Substitutions in a nanobody modelled against a bacterial BamD-like protein

The target was a bacterial outer membrane lipoprotein BamD-like domain-containing protein.

Target sequence: MRRTIDSTGGLAAAMLLFVTLSAAGCTGDKPKELLETAEFEERQMNLPHAKQLYEELVRQYPTSPEANTARARLAKLNRD

Starting nanobody (VHH), numbered sequentially along the chain: EVQLVESGGGLVQAGGSLRLSCVASGITGPLKLMAWYRQPPGNERDWVATIEGDITVYADSVKGRFTVSRDNAKNTLYLQMNSLEPEDTATYYCWDQTNNIWGQGTLVTVSS

Backbone model:
Amino acid sequence: MRRTIDSTGGLAAAMLLFVTLSAAGCTGDKPKELLETAEFEERQMNLPHAKQLYEELVRQYPTSPEANTARARLAKLNRD
Amino acid sequence: EVQLVESGGGLVQAGGSLRLSCVASGITGPLKLMAWYRQPPGNERDWVATIEGDITVYADSVKGRFTVSRDNAKNTLYLQMNSLEPEDTATYYCWDQTNNIWGQGTLVTVSS
């Protein structure tokens, strides 16, 4: 029944809702999932989205190992 | 096995400088993703700086005062700390994230 809740509106609204919902409903390896998604987007050359995910990882999980990887990736991407 | 040994900590007056060394043994090839962390007395471990290849990233609280460098021939990572403040007092740790190996830490005490 809960799978029928569709709150995926426009891009900006969906992103804001996704961020707040993720913070409230996290289970287990959220930093790892976020990193893997960002790395996938980077391999697909979707660089704006990859950067956004890395930034989210650093902001939400600043002491995690995954944030350290994201910091290095962001610096490399921003250099060019 | 891979081991990291930090050195160079000690007591220094505010405004002073120290250079920390992190010597890696058992590691082959270049050090890939390395970081410095610090743990102030009674507090959680905080991120200080990250280095991967020629990319360096610093926490805002140390940017402009601290510099990370490495000497691949010696398998050594350095942290040059300038303009030290009492708030920089902490045990400093070197971390090899690729191998998930931490050093034992070296204590830095900055007196006013």
């Amino acid at each position: 029944m809960r799978r029928t809740i569709d709150s995926t509106g426009g891009l900006a609204a969906a992103m804001l809702l996704f961020v707040t919902l993720s913070a409230a409903g996290c289970t287990g390896d959220k930093p790892k999932e976020l990193l893997e998604t960002a790395e996938f987007e980077e391999r697909q050359m979707n660089l704006p989205h990859a950067k956004q995910l890395y930034e989210e990882l650093v902001r939400q999980y600043p002491t995690s190992p995954e944030a350290n990887t994201a910091r290095a990736r962001l610096a490399k991407l921003n250099r060019d | 096995e891979v081991q990291l040994v930090e050195s160079g900590g000690g007591l220094v007056q505010a405004g002073g400088s120290l250079r920390l060394s992190c010597v890696a043994s058992g590691i082959t090839g270049p050090l890939k993703l390395m970081a410095w962390y610090r743990q102030p007395p009674g507090n959680e471990r905080d991120w200080v700086a990250t280095i991967e290849g020629d990319i360096t990233v610093y926490a805002d609280s140390v940017k402009g005062r601290f510099t990370v460098s490495r000497d691949n021939a010696k398998n050594t990572l350095y942290l040059q700390m300038n303009s030290l403040e009492p708030e920089d007092t902490a045990t400093y740790y070197c971390w090899d994230q690729t191998n998930n190996i931490w050093g034992q830490g070296t204590l830095v005490t900055v007196s006013s």

All structures and outcomes described here were predicted by computation, and none was measured experimentally.

1. Owing to A35F in CDR1, the complex was predicted to weaken relative to the parent, meaning the best design so far, here the starting nanobody. Binder A35 had only grazed target N68, and the variant could not be placed on the target with confidence. Phenylalanine replaces a methyl side chain with a large, rigid ring, and there may have been too little room for it so close to N68. The parent was retained.

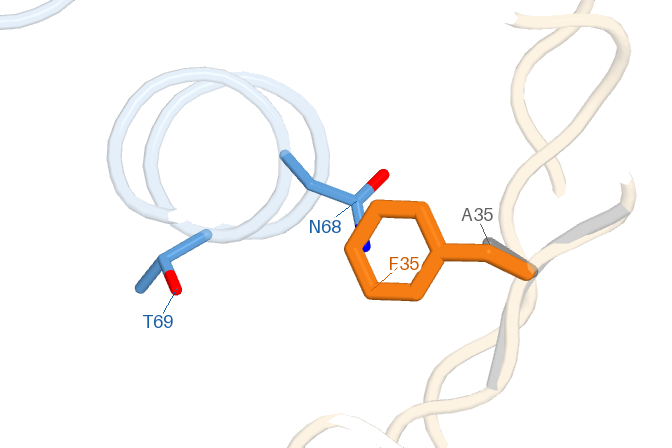
A35F is shown near target N68 and T69, with the variant laid onto the parent's pose, the old side chain in gray, the new one in orange and target residues in blue. These views use one predicted model apiece and draw its polar contacts as dashes; some don't hold up in repeat predictions, and the text doesn't count them.

2. The predicted result of E52N in CDR2 was a setback. Binder E52 had rested against target A72 and formed a salt bridge with target R73, whereas the variant had no reliable binding pose. Asparagine is shorter than glutamate and uncharged, so it could not have preserved the ion pair. Loss of an acidic partner for this basic stretch of target helix was a plausible cause, and E52 was kept.

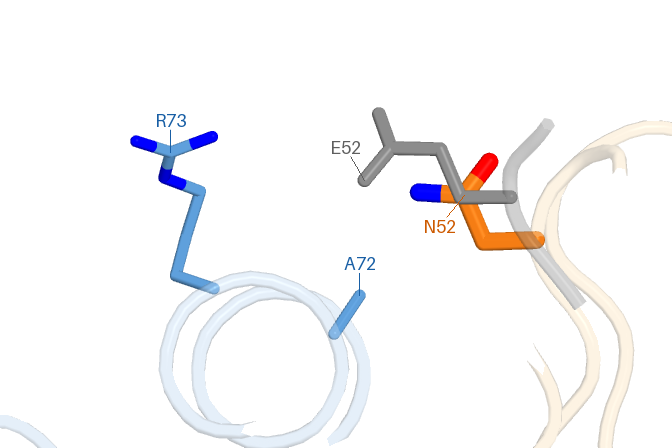
E52N is shown with target A72 and R73.

3. For T50I in CDR2, binding was predicted to improve. Binder T50 had both packed against target N68 and hydrogen-bonded to it. Isoleucine, which is also β-branched but has no hydroxyl, gave up the bond while extending its packing to target R71. Elsewhere in the binder, framework residue Y37 gained a hydrogen bond to N68, and Q97 lost its bonds to N68 and to the backbone of target P65. The wider nonpolar contact and the new partner for N68 may together have outweighed these losses. This variant became the parent.

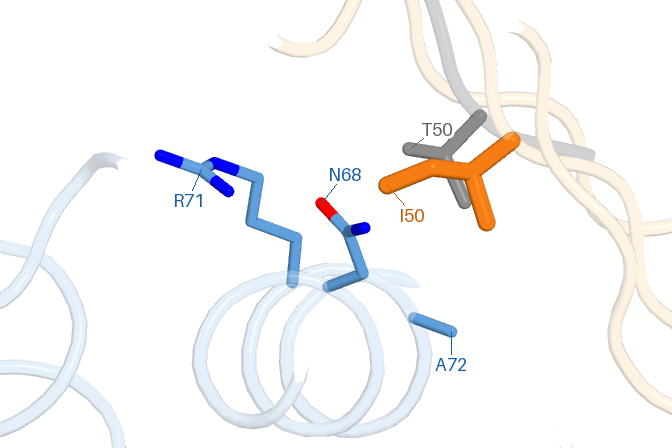
T50I is shown with target N68, R71 and A72.

4. Owing to T98D in CDR3, the modelled complex strengthened. Neither threonine nor aspartate at this position made a persistent contact with the target, and the only contact gained was between binder I55 and target A72. The added negative charge might have suited a site rich in arginine and lysine, or might have altered the CDR3 loop, but the contacts did not establish a cause. D98 was carried forward alongside I50.

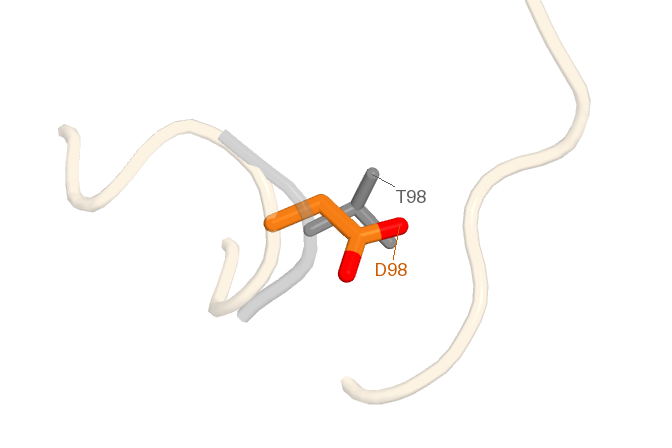
T98D is shown with no target residue close enough to be drawn.

5. The predicted result of combining E52M, D54E and I55Q in CDR2 was a large setback. In the parent, E52 and D54 had formed salt bridges with target R73 and R79, respectively, and I55 had lain against target A72 and K76. No dependable pose emerged for the variant. Together, the substitutions removed one negative charge, moved another outward by a methylene group and made a hydrophobic side chain polar. Any of these could have disturbed the fit of the loop to the helix, and their effects could not be separated in this variant. None was adopted.

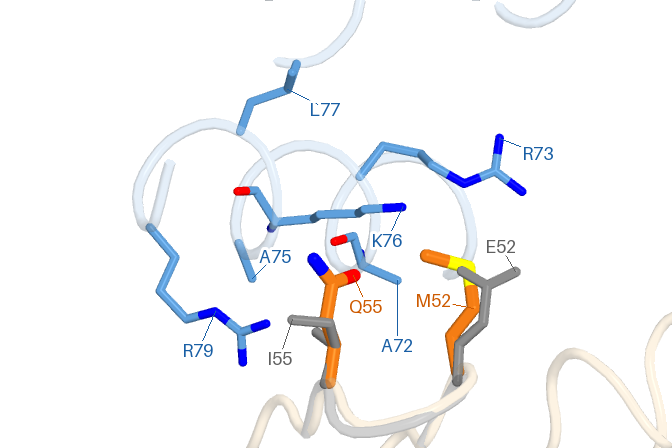
I55Q and E52M are shown with target A72, R73, A75, K76, L77 and R79, with the variant laid onto the parent's pose.

6. For L33W in CDR1, predicted binding worsened sharply. Binder L33 had packed against target N68, but with tryptophan the model no longer settled on a convincing complex. The indole ring is much larger and flatter than a leucine side chain, and it probably could not be accommodated against the target helix without displacing nearby binder residues. The parent was unchanged.

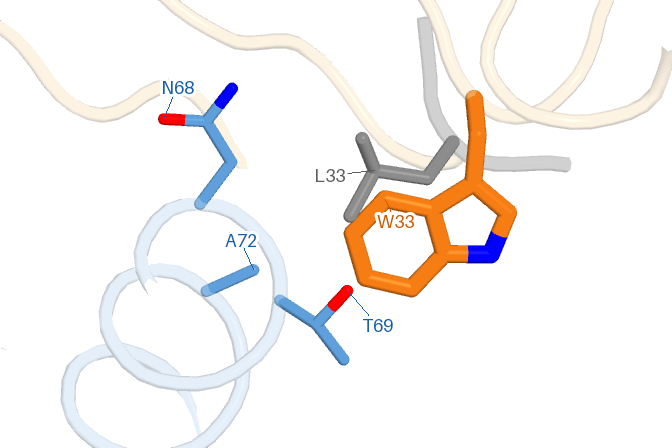
L33W is shown with target N68, T69 and A72.

7. Owing to L33M, the complex was predicted to weaken. Methionine preserved the contact that leucine had made with target N68 and also reached target T69, but binder W95 lost its packing against N68. Although similar to leucine in size and hydrophobicity, methionine is unbranched, longer and more flexible. Its extra reach appeared to come at the expense of a neighboring contact, suggesting that shape mattered here as well as nonpolar character. L33 was retained.

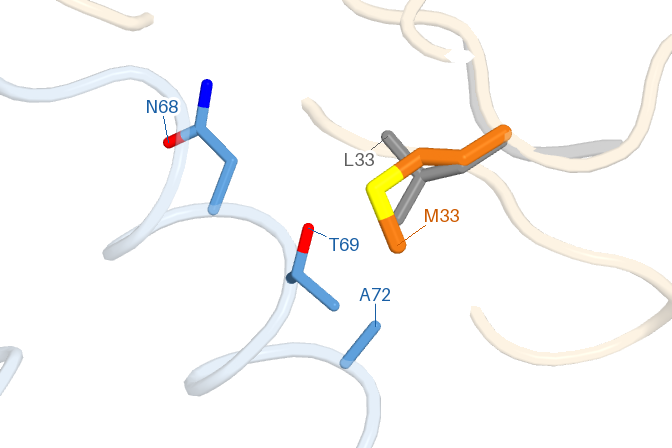
L33M is shown with target N68, T69 and A72.

8. The predicted result of combining P30T in CDR1, I50T in CDR2 and Q97E in CDR3 was an improvement. Position 30 had no lasting target contact with either side chain. The return to threonine at position 50 restored its hydrogen bond to target N68 and gave up the packing on R71, while E97 bonded to target T69 as glutamine had. Binder Y37 gained packing against target T63 and hydrogen bonds to the backbone of T63 and S64, in the loop preceding the helix. Meanwhile, binder E52 lost its salt bridge with target R73, and I55 lost contact with target A72. Better anchoring on the target loop may have offset these losses, but no single substitution could be credited, and the result did not show that threonine alone was preferable to isoleucine at position 50. All three were carried into the new parent.

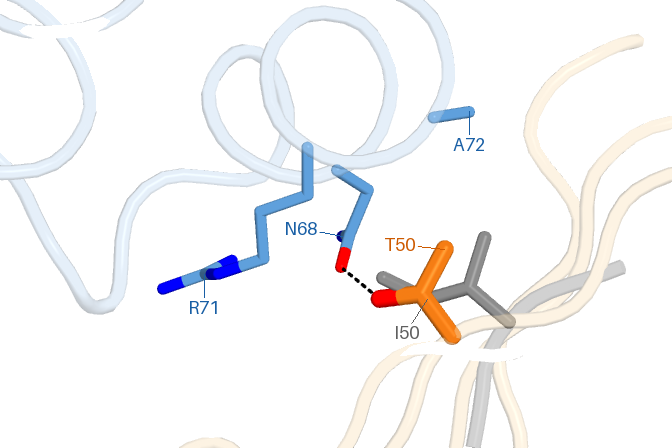
I50T is shown with target N68, R71 and A72.

9. For I55Q alone, binding was predicted to worsen greatly. Binder I55 had packed against target A75, K76 and R79, whereas glutamine touched only K76, and the adjacent salt bridge between binder D54 and target R79 disappeared. Lysine and arginine have long aliphatic stems that, together with an alanine, can offer a nonpolar surface despite their charged tips. Isoleucine probably suited that surface better than a polar amide did, and may also have held D54 in position. This substitution could therefore have contributed to the setback in variant 5, although the parents differed. I55 was kept.

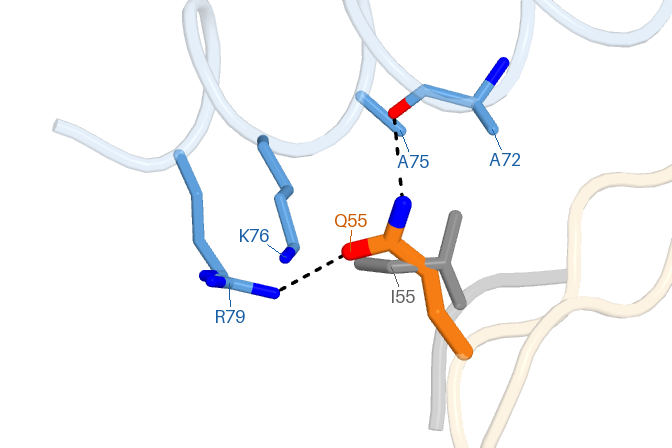
I55Q is shown with target A72, A75, K76 and R79.

10. Owing to L33Y, the modelled complex weakened markedly. Leucine had again been in contact with target N68, and the tyrosine variant yielded no trustworthy pose. A phenolic hydroxyl could in principle bond to an asparagine or threonine, but it comes on a long, rigid ring. As with tryptophan, a poor steric fit was the likely explanation, and the parent was retained.

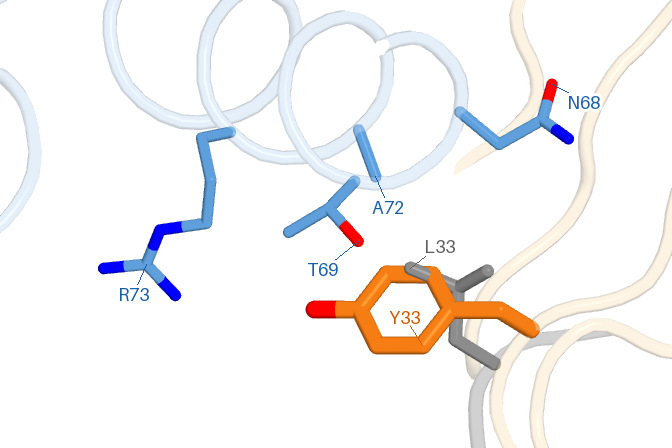
L33Y is shown with target N68, T69, A72 and R73.

11. The predicted result of T30P, which restored the starting residue in CDR1, was a neutral change. Neither side chain engaged the target consistently. Proline restricts the backbone far more than threonine does, yet the loop apparently tolerated both. This suggested that the gain in variant 8 had come mainly from position 50, position 97 or the two together. The parent, with T30, stayed in place.

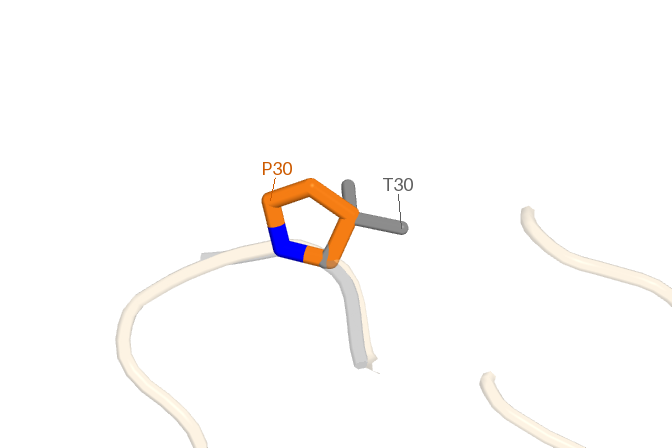
T30P is shown with no target residue near enough to be drawn.

12. For A35G, predicted binding worsened severely. Alanine had made only marginal contact with target N68, yet removing its methyl group left the pose uncertain. Glycine may have opened a small cavity or loosened the backbone that supports nearby interface residues. Taken with A35F, the result pointed to a narrow size tolerance that the slight direct contact would not have revealed. A35 was kept.

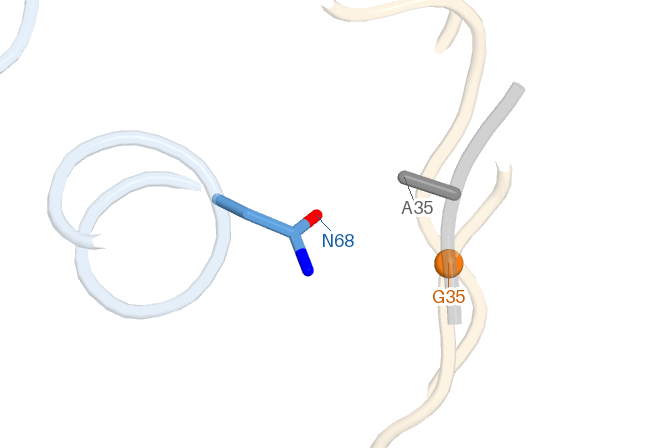
A35G is shown with target N68.

13. Owing to L33F, the complex was predicted to weaken substantially. Like methionine, phenylalanine packed against target T69 in addition to the N68 contact made by leucine. However, binder Y37 lost its hydrogen bond to the backbone of target T63, and binder E97 lost its bond to T69. The ring may have shifted the binder enough to break these direction-sensitive interactions. Tryptophan, tyrosine and phenylalanine had each been more damaging than methionine, consistent with a space shaped for a compact aliphatic side chain. L33 remained.

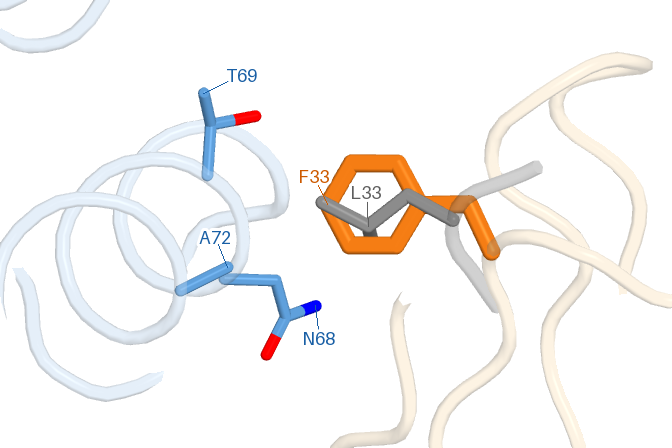
L33F is shown with target N68, T69 and A72.

14. The predicted result of E97K in CDR3 was an improvement. Lysine hydrogen-bonded to target T69, as glutamate had, and the only contact lost was the packing of binder E52 against target A72. A threonine hydroxyl can both donate and accept hydrogen bonds, which would allow it to pair with glutamine, glutamate or lysine. The contacts did not explain why lysine was preferred, although the result cautioned against assuming that every binder residue near a basic site should be acidic. This variant became the parent.

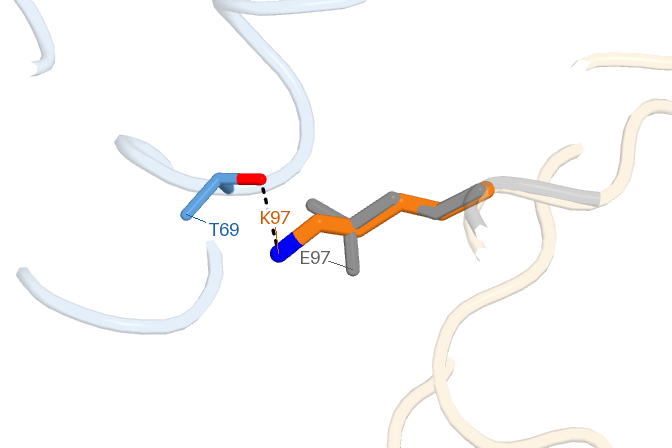
E97K is shown with target T69.

15. For W95L in CDR3, binding was predicted to worsen greatly. Binder W95 had packed against target P65 and N68, and the leucine variant could not be positioned reliably. Aromatic rings often stack well against proline, and an indole is broad enough to cover a neighboring residue too. Leucine preserved hydrophobicity but probably offered too little surface to span the two. W95 was retained.

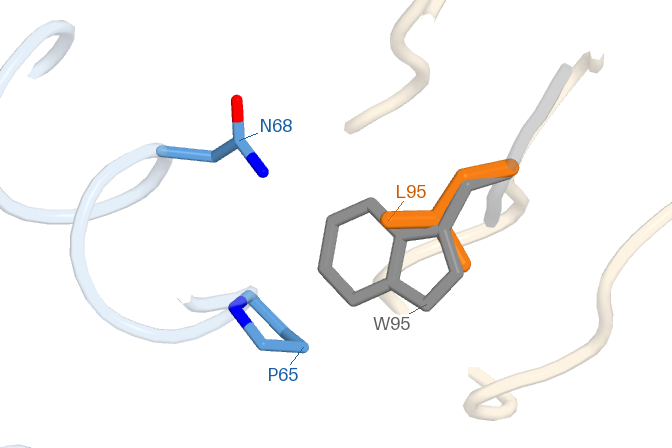
W95L is shown with target P65 and N68, with the variant laid onto the parent's pose.

16. Owing to W95M, the modelled complex weakened sharply. This variant also lacked a credible pose, in contrast to the parent, whose tryptophan lay against target P65 and N68. Methionine has more reach and flexibility than leucine but likewise has no flat ring face. The two results suggested that the size or aromatic character of tryptophan was needed, and the parent was kept.

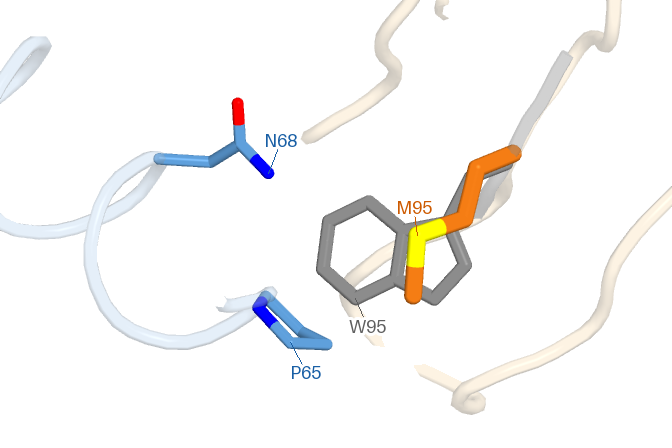
W95M is shown with target P65 and N68, with the variant laid onto the parent's pose.

The best design overall was variant 14, which had a confidently modelled interface and was predicted to bind far better than the starting nanobody. It differed from the start by P30T, Q97K and T98D, position 50 having returned to threonine.

Final sequence: EVQLVESGGGLVQAGGSLRLSCVASGITGTLKLMAWYRQPPGNERDWVATIEGDITVYADSVKGRFTVSRDNAKNTLYLQMNSLEPEDTATYYCWDKDNNIWGQGTLVTVSS

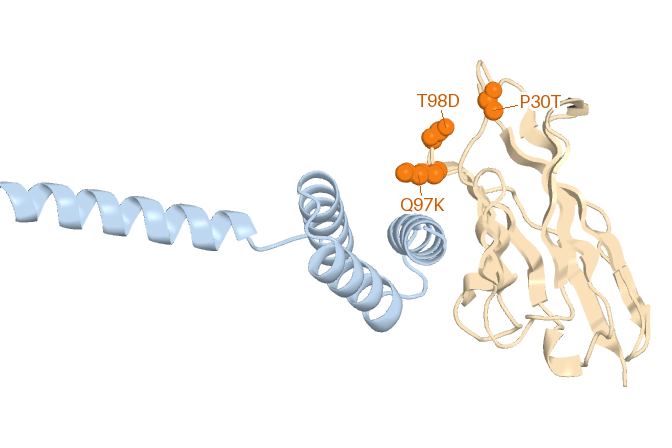
The whole final complex is shown with the target in pale blue, the binder in pale orange and side chains that differ from the start as orange spheres.

The predictions favored a binder that surrounded target N68 and extended along the helix to R79. In the final model, binder Y37, W47 and T50 hydrogen-bonded to N68, while L33, T50 and W95 packed against it. Y37 also bonded to the backbone of target T63 and S64, W95 covered target P65, and K97 bonded to target T69. Further along, W47 and V57 lay against target R71, and I55 against A75, K76 and R79. Binder E52 and D54 formed salt bridges with K76 and R79, respectively, E52 having paired with R73 in earlier models. Positions 37, 47 and 57 were never varied, and D54 was changed only in combination, so their roles were inferred from contacts.

The favored side chains were leucine at binder position 33, alanine at 35, a large aromatic at 95 and a hydrophobic residue at 55, with acidic residues at 52 and probably 54. Position 97 suited a long hydrogen-bonding side chain, with lysine preferred to glutamate, and aspartate was favored at 98 without a steady target contact. Position 50 accommodated threonine or isoleucine, and position 30 threonine or proline. The predictions argued against aromatics or methionine at 33, either phenylalanine or glycine at 35, a shorter neutral residue at 52, a polar amide at 55 and smaller aliphatic replacements for W95.